Engineer: The target is 50S ribosomal protein L25 from Buchnera aphidicola: MLKIDVLEKNRSGTNFSRNLRIKSKLPAIIYGNKQKNISIILDHDFIFNIHLQDQFYKNNLILMLNTMKYFVKVQSIHYHVFKPKLLHVDFILVDK

The starting nanobody, numbered sequentially along its chain, is: QVQLQESGGGLVQAGGSLRLSCKASGITVSSHMMTWYRQAPGKERELVALIVVGGRTKTVDSVKGRFTISRDNVQNTVYLEMNNLKPEDTAVYYCNAQPPRGIDRYWGQGTQVTVSS

This is the structural model for those sequences.
Amino acid sequence: MLKIDVLEKNRSGTNFSRNLRIKSKLPAIIYGNKQKNISIILDHDFIFNIHLQDQFYKNNLILMLNTMKYFVKVQSIHYHVFKPKLLHVDFILVDK
Amino acid sequence: QVQLQESGGGLVQAGGSLRLSCKASGITVSSHMMTWYRQAPGKERELVALIVVGGRTKTVDSVKGRFTISRDNVQNTVYLEMNNLKPEDTAVYYCNAQPPRGIDRYWGQGTQVTVSS
Repeated sequence: MLKIDVLEKNRSGTNFSRNLRIKSKLPAIIYGNKQKNISIILDHDFIFNIHLQDQFYKNNLILMLNTMKYFVKVQSIHYHVFKPKLLHVDFILVDK
Repeated sequence: QVQLQESGGGLVQAGGSLRLSCKASGITVSSHMMTWYRQAPGKERELVALIVVGGRTKTVDSVKGRFTISRDNVQNTVYLEMNNLKPEDTAVYYCNAQPPRGIDRYWGQGTQVTVSS
């Protein structure tokens, strides 16, 4: 099961529109949290490489946010139509 | 029904060239990210090259300068031009299609490329 280290978006004060789509950072959202969605930052190049594998879509993933583990599945992915890069990823929490 | 059909594989000597084709039906190649993968015996499937909707391409370092992905929107076909082939390029080559949004992925059945010395 893939473990992916992530950062919480809300720490920098810099919103996603400024530099989040530069090739090293990829914004994502974890849905299914009872209170509110969790906005995170992924390593773009790492995710771009692994998202090309079927296991990324078919298997549950573990997102590591500090000491917290979120068991998720990819719900949606959106990539750039003109450049070979990802724009954002949506994850959904799963029970396992 | 989406169908991707690869062709153009075969046996070739090292240093030789092949052109693979991936003919699509049920989708339009110009509206999808089109990707060539390969899988050698006993190894995981790996990316070779891709072309995005807008036409820009990406090729992995191990085949950069030797392989070129392209597409023909009229023929609804994607190509992989392979030059200066090496024995380590021996694999089954697969075509894949993925829309720019969502999680749908479509695969062909593959075409064998065998490079002998």

Analyst: All structures and effects here are predictions, and real binding may differ.

Engineer: Is binding gained or reduced with V to T at position 53, Q to L at 98 and I to P at 103?

Analyst: Greatly reduced, the prediction says. Originally, V53 in CDR2 rests on target V81. In CDR3, Q98 hydrogen-bonds to target Y57, and I103 lies against target Y57 and S76. The mutant has no reliable placement. Proline may distort CDR3, but no substitution can be singled out.

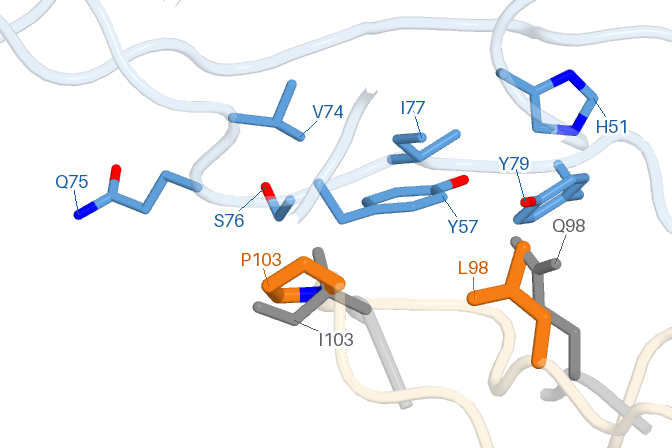
I to P at 103 and Q to L at 98 near target Y57 and Y79, with old side chains gray, new ones orange and target residues blue. These views use one predicted model apiece and draw its polar contacts as dashes; only those that persist from model to model count as bonds in the text.

Engineer: Give a verdict on R to Y at position 101 with R to H at 105: tighter, looser or the same?

Analyst: Looser, as modelled. These CDR3 positions still touch target H78 and Y57, respectively. However, binder Y101 loses the hydrogen bond to H78, and H105 loses both the salt bridge to target D54 and the bond to target L52's backbone. The rings apparently cannot replace arginine's polar contacts.

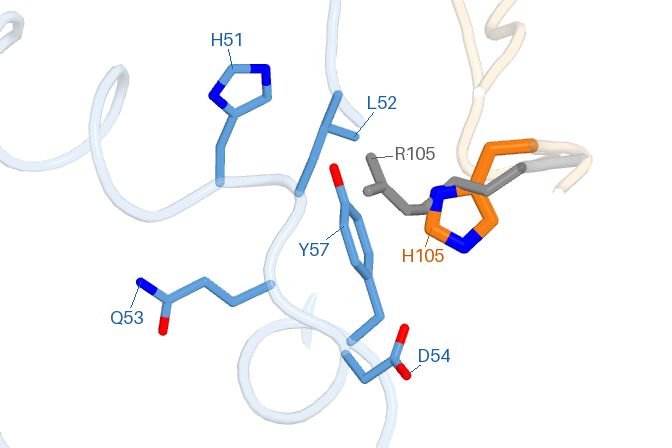
R to H at 105, with target L52, D54 and Y57.

Engineer: Does L to T at position 50 with R to N at 101 make the association less stable?

Analyst: Yes, it is predicted to be much less stable. Binder L50 in CDR2 meets target F48, while R101 bonds to target H78. Smaller polar replacements may fall short of these partners, though the mutant's placement is too uncertain to tell.

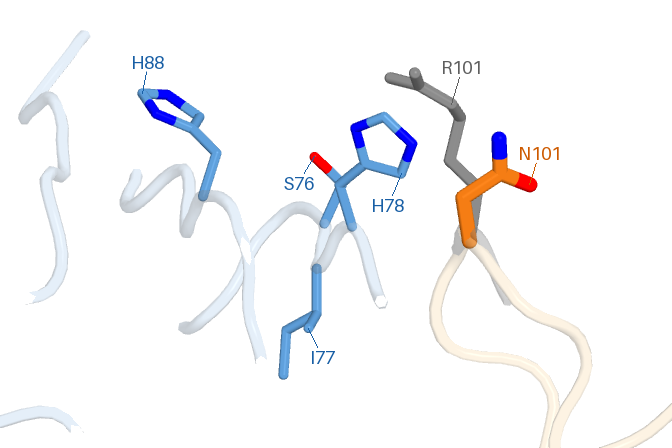
R to N at 101, with target S76, I77 and H78.

Engineer: I'm worried that M to R at position 33, V to Y at 52 and Q to M at 98 might wreck binding. Should I be?

Analyst: No, predicted binding improves, and this mutant becomes the incumbent. In CDR1, R33 keeps its hold on target Y79 and adds a hydrogen bond to target H51. Binder M98 exchanges a hydrogen bond to target Y57 for packing against Y57 and I77. Binder Y52 only grazes target F48 and V81, whereas valine contacted V81 through P84, and binder L50 shifts from target F48 to L52. Arginine's polar reach and methionine's packing may outweigh the losses, but their contributions aren't separated.

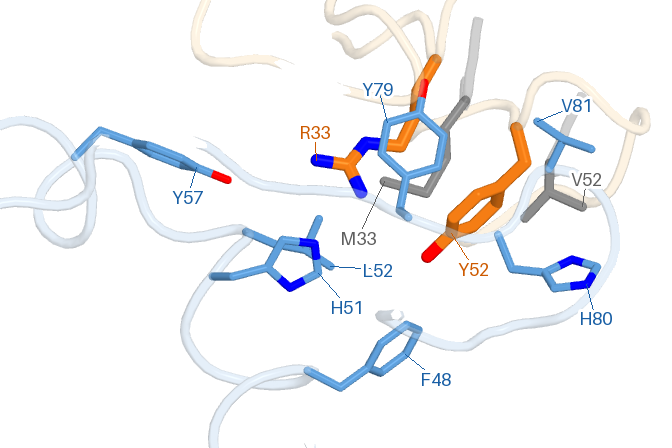
V to Y at 52 and M to R at 33, with target F48, H51, Y79 and V81.

Engineer: Is the mutant with R to F at position 33, R to Y at 56 and R to S at 105 a weaker or stronger partner?

Analyst: Far weaker, by prediction. The incumbent's arginines hydrogen-bond to target H51, lean on P84 and pair with D54, respectively. No dependable complex emerges, plausibly because phenylalanine cannot supply that hydrogen bond, nor serine the salt bridge.

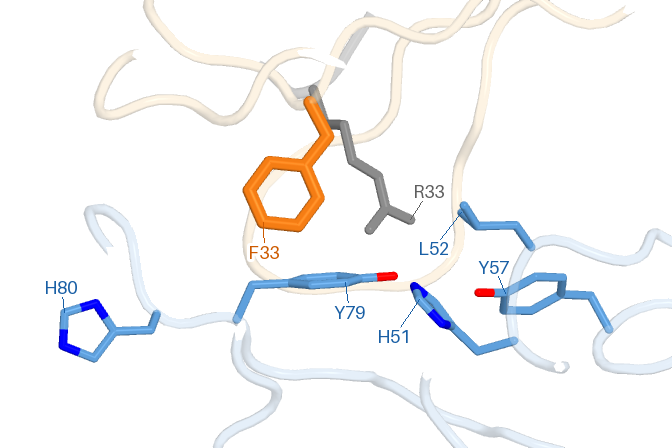
R to F at 33, with target H51 and Y79.

Engineer: Is L to V at position 50, Y to P at 52 and G to R at 102 an upgrade over the incumbent?

Analyst: No, it's a large predicted downgrade. Binder L50 touches target L52, binder Y52 makes only glancing contact, and G102 pairs its backbone with target I77. The mutant cannot be placed with confidence. Proline might bend CDR2, or arginine might crowd the CDR3 pairing.

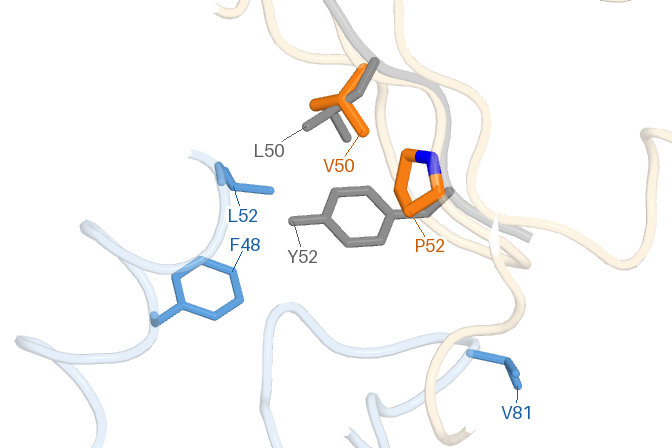
Y to P at 52 and L to V at 50, laid onto the incumbent's pose beside target F48, L52 and V81.

Engineer: Is binding gained or reduced with V to I at position 53, P to M at 100 and G to A at 102?

Analyst: Sharply reduced in the prediction. Yet binder I53 still meets target V81, and M100 and A102 keep their backbone bonds to target Y79 and I77. Binder M98 slips off I77, but the contacts hardly explain so large a drop. Replacing proline and glycine may change the loop's preferred shape.

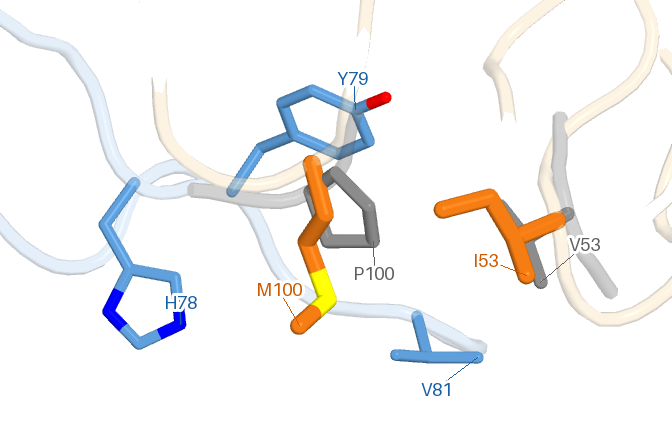
P to M at 100 and V to I at 53, with target H78, Y79 and V81.

Engineer: Your verdict on R to L at position 33 with Y to T at 52: tighter, looser or the same?

Analyst: Looser, as computed. Binder T52 engages more than tyrosine does, bonding to target F82's backbone and contacting F82 through P84. But binder L33 loses the hydrogen bonds to target H51 and Y79, and M98 moves from target Y57 and I77 to Y79. Those losses seem to outweigh the gain in CDR2.

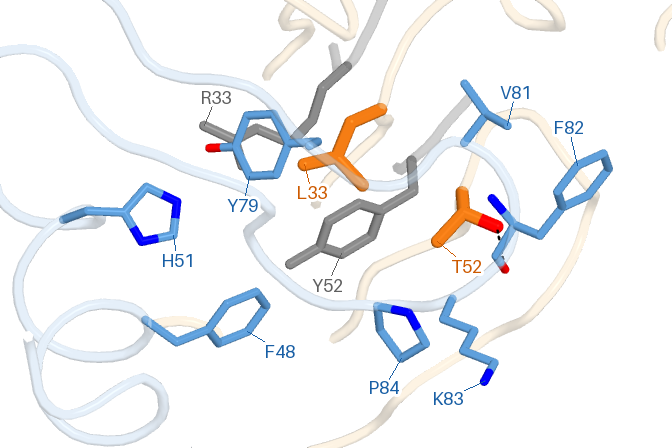
Y to T at 52 and R to L at 33, with target H51, Y79, F82 and P84.

Engineer: Do G to L at position 54, I to G at 103 and R to S at 105 make the association less stable?

Analyst: Yes, it is expected to be far less stable. Binder G54 bonds to target V81's backbone, I103 covers target Y57, V74 and Q75, and R105 pairs with target D54. The mutant finds no trustworthy position, possibly because CDR3 gives up both hydrophobic bulk and charge.

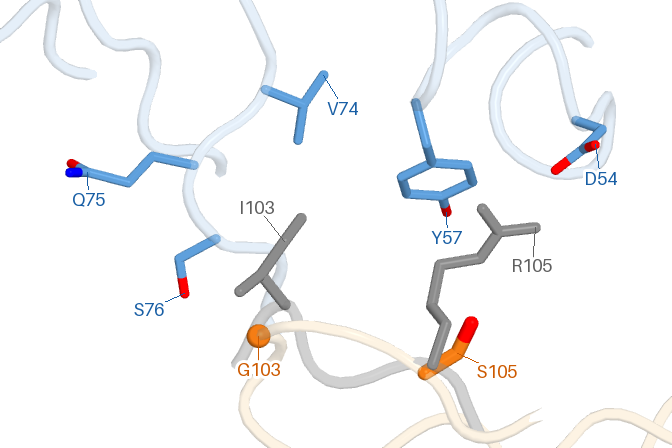
I to G at 103 and R to S at 105, laid onto the incumbent's pose beside target D54, Y57 and V74.

Engineer: Should I worry that R to K at position 56 with K to L at 58 might wreck binding?

Analyst: No, binding is predicted to improve, and both substitutions join the incumbent. In CDR2, K56 keeps the contact with target P84. Binder L58 settles against target F48 and P84, where lysine merely brushed target L52, so a nonpolar side chain probably suits this patch. Binder Y52 also reaches P84, R33 rests against target H51, and framework R45 gains a salt bridge to target D54. Neither substitution can take sole credit.

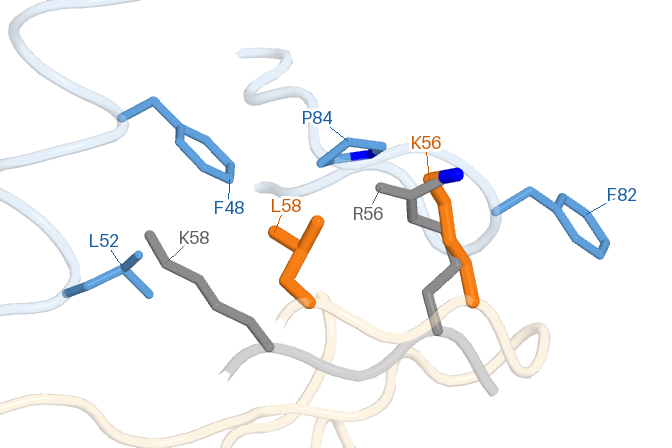
R to K at 56 and K to L at 58, with target F48 and P84.

Engineer: Does L to I at position 50 with R to D at 105 give a weaker or stronger partner?

Analyst: A much weaker one, as modelled. Binder L50 sits against target L52, and R105 pairs with target D54. The mutant's contacts are unresolved, but aspartate would put a negative charge near D54, making repulsion a reasonable guess.

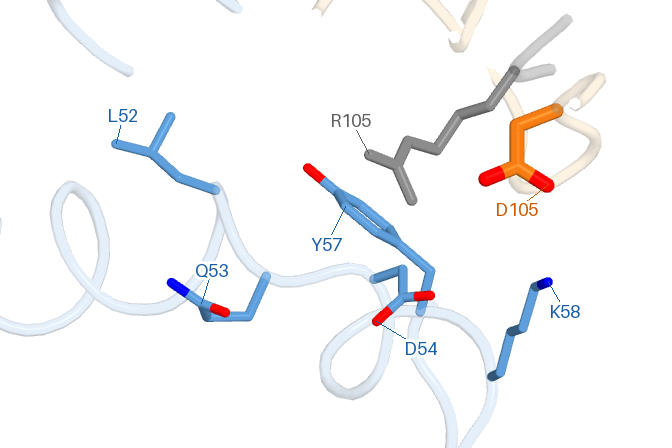
R to D at 105, with target L52, D54 and Y57.

Engineer: Is L to M at position 50 an upgrade over the incumbent?

Analyst: Yes, it's a predicted upgrade, and it carries forward. Methionine touches target L52, as leucine did. Elsewhere, binder R105 regains its bond to L52's backbone and framework W107 hydrogen-bonds to target D54, while binder R45 loses its salt bridge and L58 leaves target F48. The flexible side chain may let the binder settle better against this helical region.

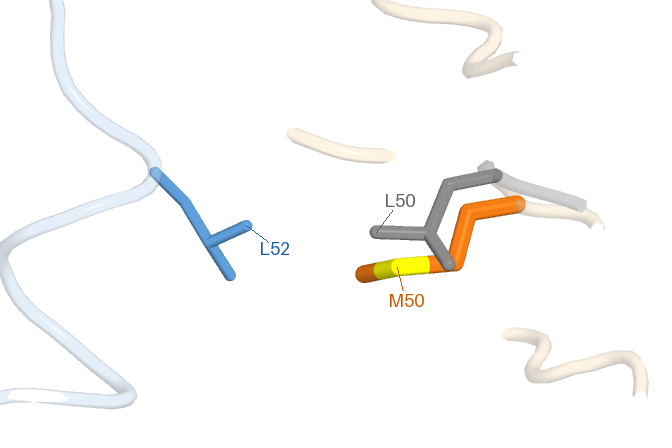
L to M at 50, with target L52.

Engineer: Is binding gained or reduced with G to S at position 54, P to L at 99 and G to A at 102?

Analyst: Heavily reduced, by prediction. Binder S54 adds contacts with target V81 and F82, and position 99 still only skims target Y79. Binder A102 keeps its bond to target I77 but loses glycine's bond to S76. Binder R33, K56 and R105 also shed contacts, suggesting that altered loop shapes unsettle the wider interface.

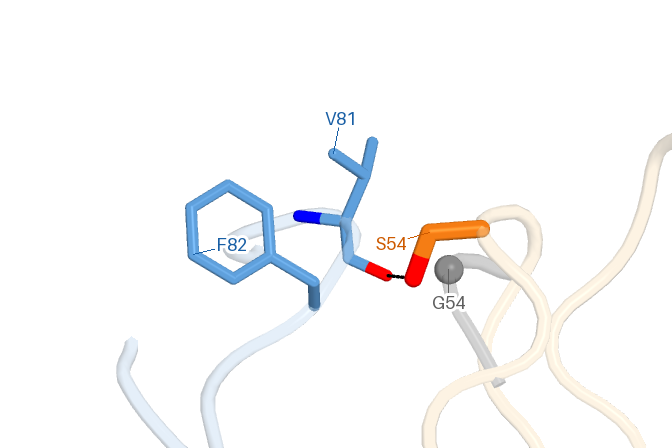
G to S at 54, with target V81 and F82.

Engineer: Give a verdict on V to G at position 53 with L to Y at 58: tighter, looser or the same?

Analyst: Far looser in the prediction. Without valine's side chain, binder G53 scarcely reaches target V81. Binder Y58 makes no consistent contact, whereas leucine met target P84. CDR2 seems to need that nonpolar packing, and a larger residue doesn't guarantee it.

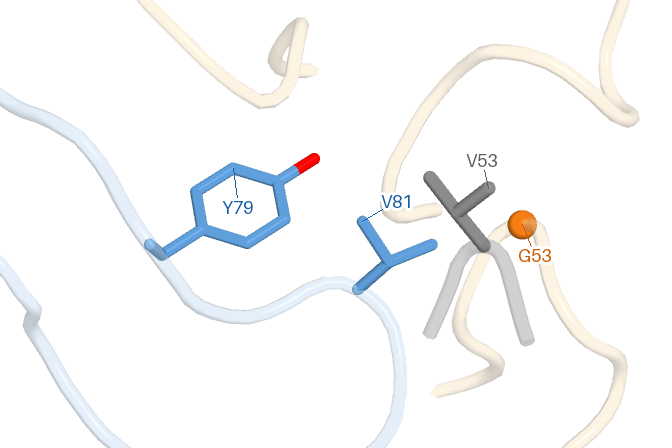
V to G at 53, with target Y79 and V81.

Engineer: Do G to Y at position 54, P to S at 99 and I to V at 103 make the association less stable?

Analyst: Yes, computed stability falls steeply. Binder Y54 lies along target V81 through K83 but loses the backbone bond to V81, while S99 remains peripheral. The shorter V103 keeps target Q75 and S76 but misses Y57 and V74. Packing gained elsewhere, including binder Y52 on target F48, apparently doesn't compensate.

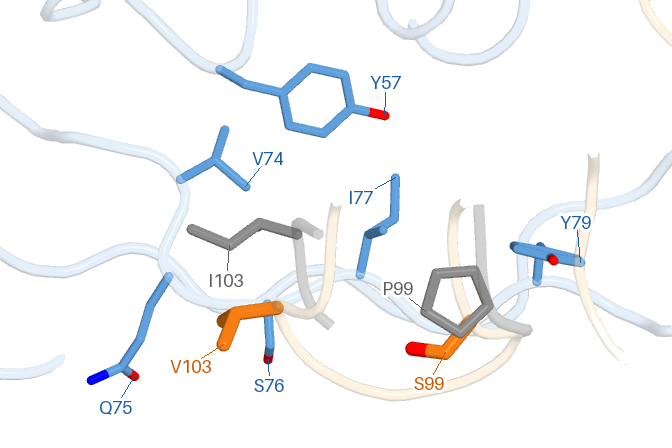
I to V at 103 and P to S at 99, with target Y57, V74 and Y79.

Engineer: I'm worried G to D at position 102 might wreck binding. Should I be?

Analyst: Yes, binding is predicted to worsen greatly. The backbone bond to target I77 survives, but the one to S76 goes. Binder I103 also leaves target V74, and R105 and W107 lose their hydrogen bonds to target L52 and D54. Mutants carrying alanine or arginine here also fare badly, so the trouble may be having any side chain at all.

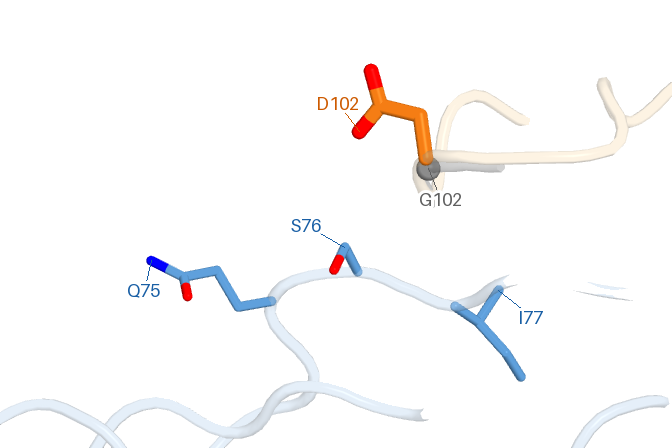
G to D at 102, with target Q75, S76 and I77.

Engineer: Does P to N at position 100 give a weaker or stronger partner?

Analyst: A far weaker one is predicted. Binder P100 pairs its backbone with target Y79 and nestles against Y79 and V81. With asparagine, no convincing arrangement emerges. Since the mutant carrying methionine here keeps those contacts yet also suffers, proline's rigidity may matter beyond its packing.

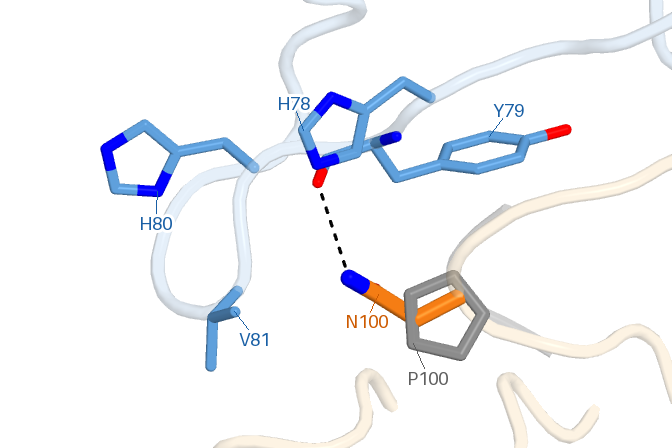
P to N at 100, with target Y79 and V81.

Engineer: Which design comes out best overall?

Analyst: The one carrying R33, M50, Y52, K56, L58 and M98. It is predicted to bind far better than the start, with a confidently modelled interface: QVQLQESGGGLVQAGGSLRLSCKASGITVSSHRMTWYRQAPGKERELVAMIYVGGKTLTVDSVKGRFTISRDNVQNTVYLEMNNLKPEDTAVYYCNAMPPRGIDRYWGQGTQVTVSS

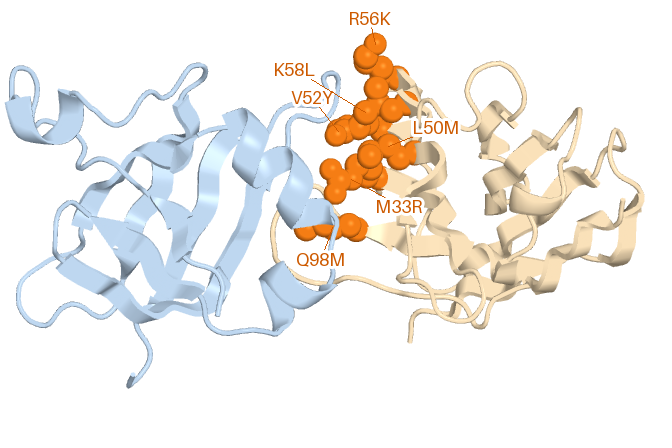
The final complex, with the target pale blue, the binder pale orange and side chains that differ from the start as orange spheres.

Engineer: What does this target want from a binder?

Analyst: The predictions favor backbone bonding along target S76 to V81, through binder G102, P100 and G54. Around that, they favor long, positive hydrogen-bond donors: R33 for target H51, and R105 for target D54, supported by binder W107. Nonpolar contacts come from binder I103 and M98 at target Y57, M50 at target L52, V53 at target V81, and Y52 and L58 at target P84. Binder R101 covers target H78.

The clearest things to avoid are aspartate at binder position 102 and asparagine at 100. With less certainty, because the substitutions come in groups, the predictions also disfavor replacing G54, shrinking V53 or I103, and removing arginine from 33, 101 or 105.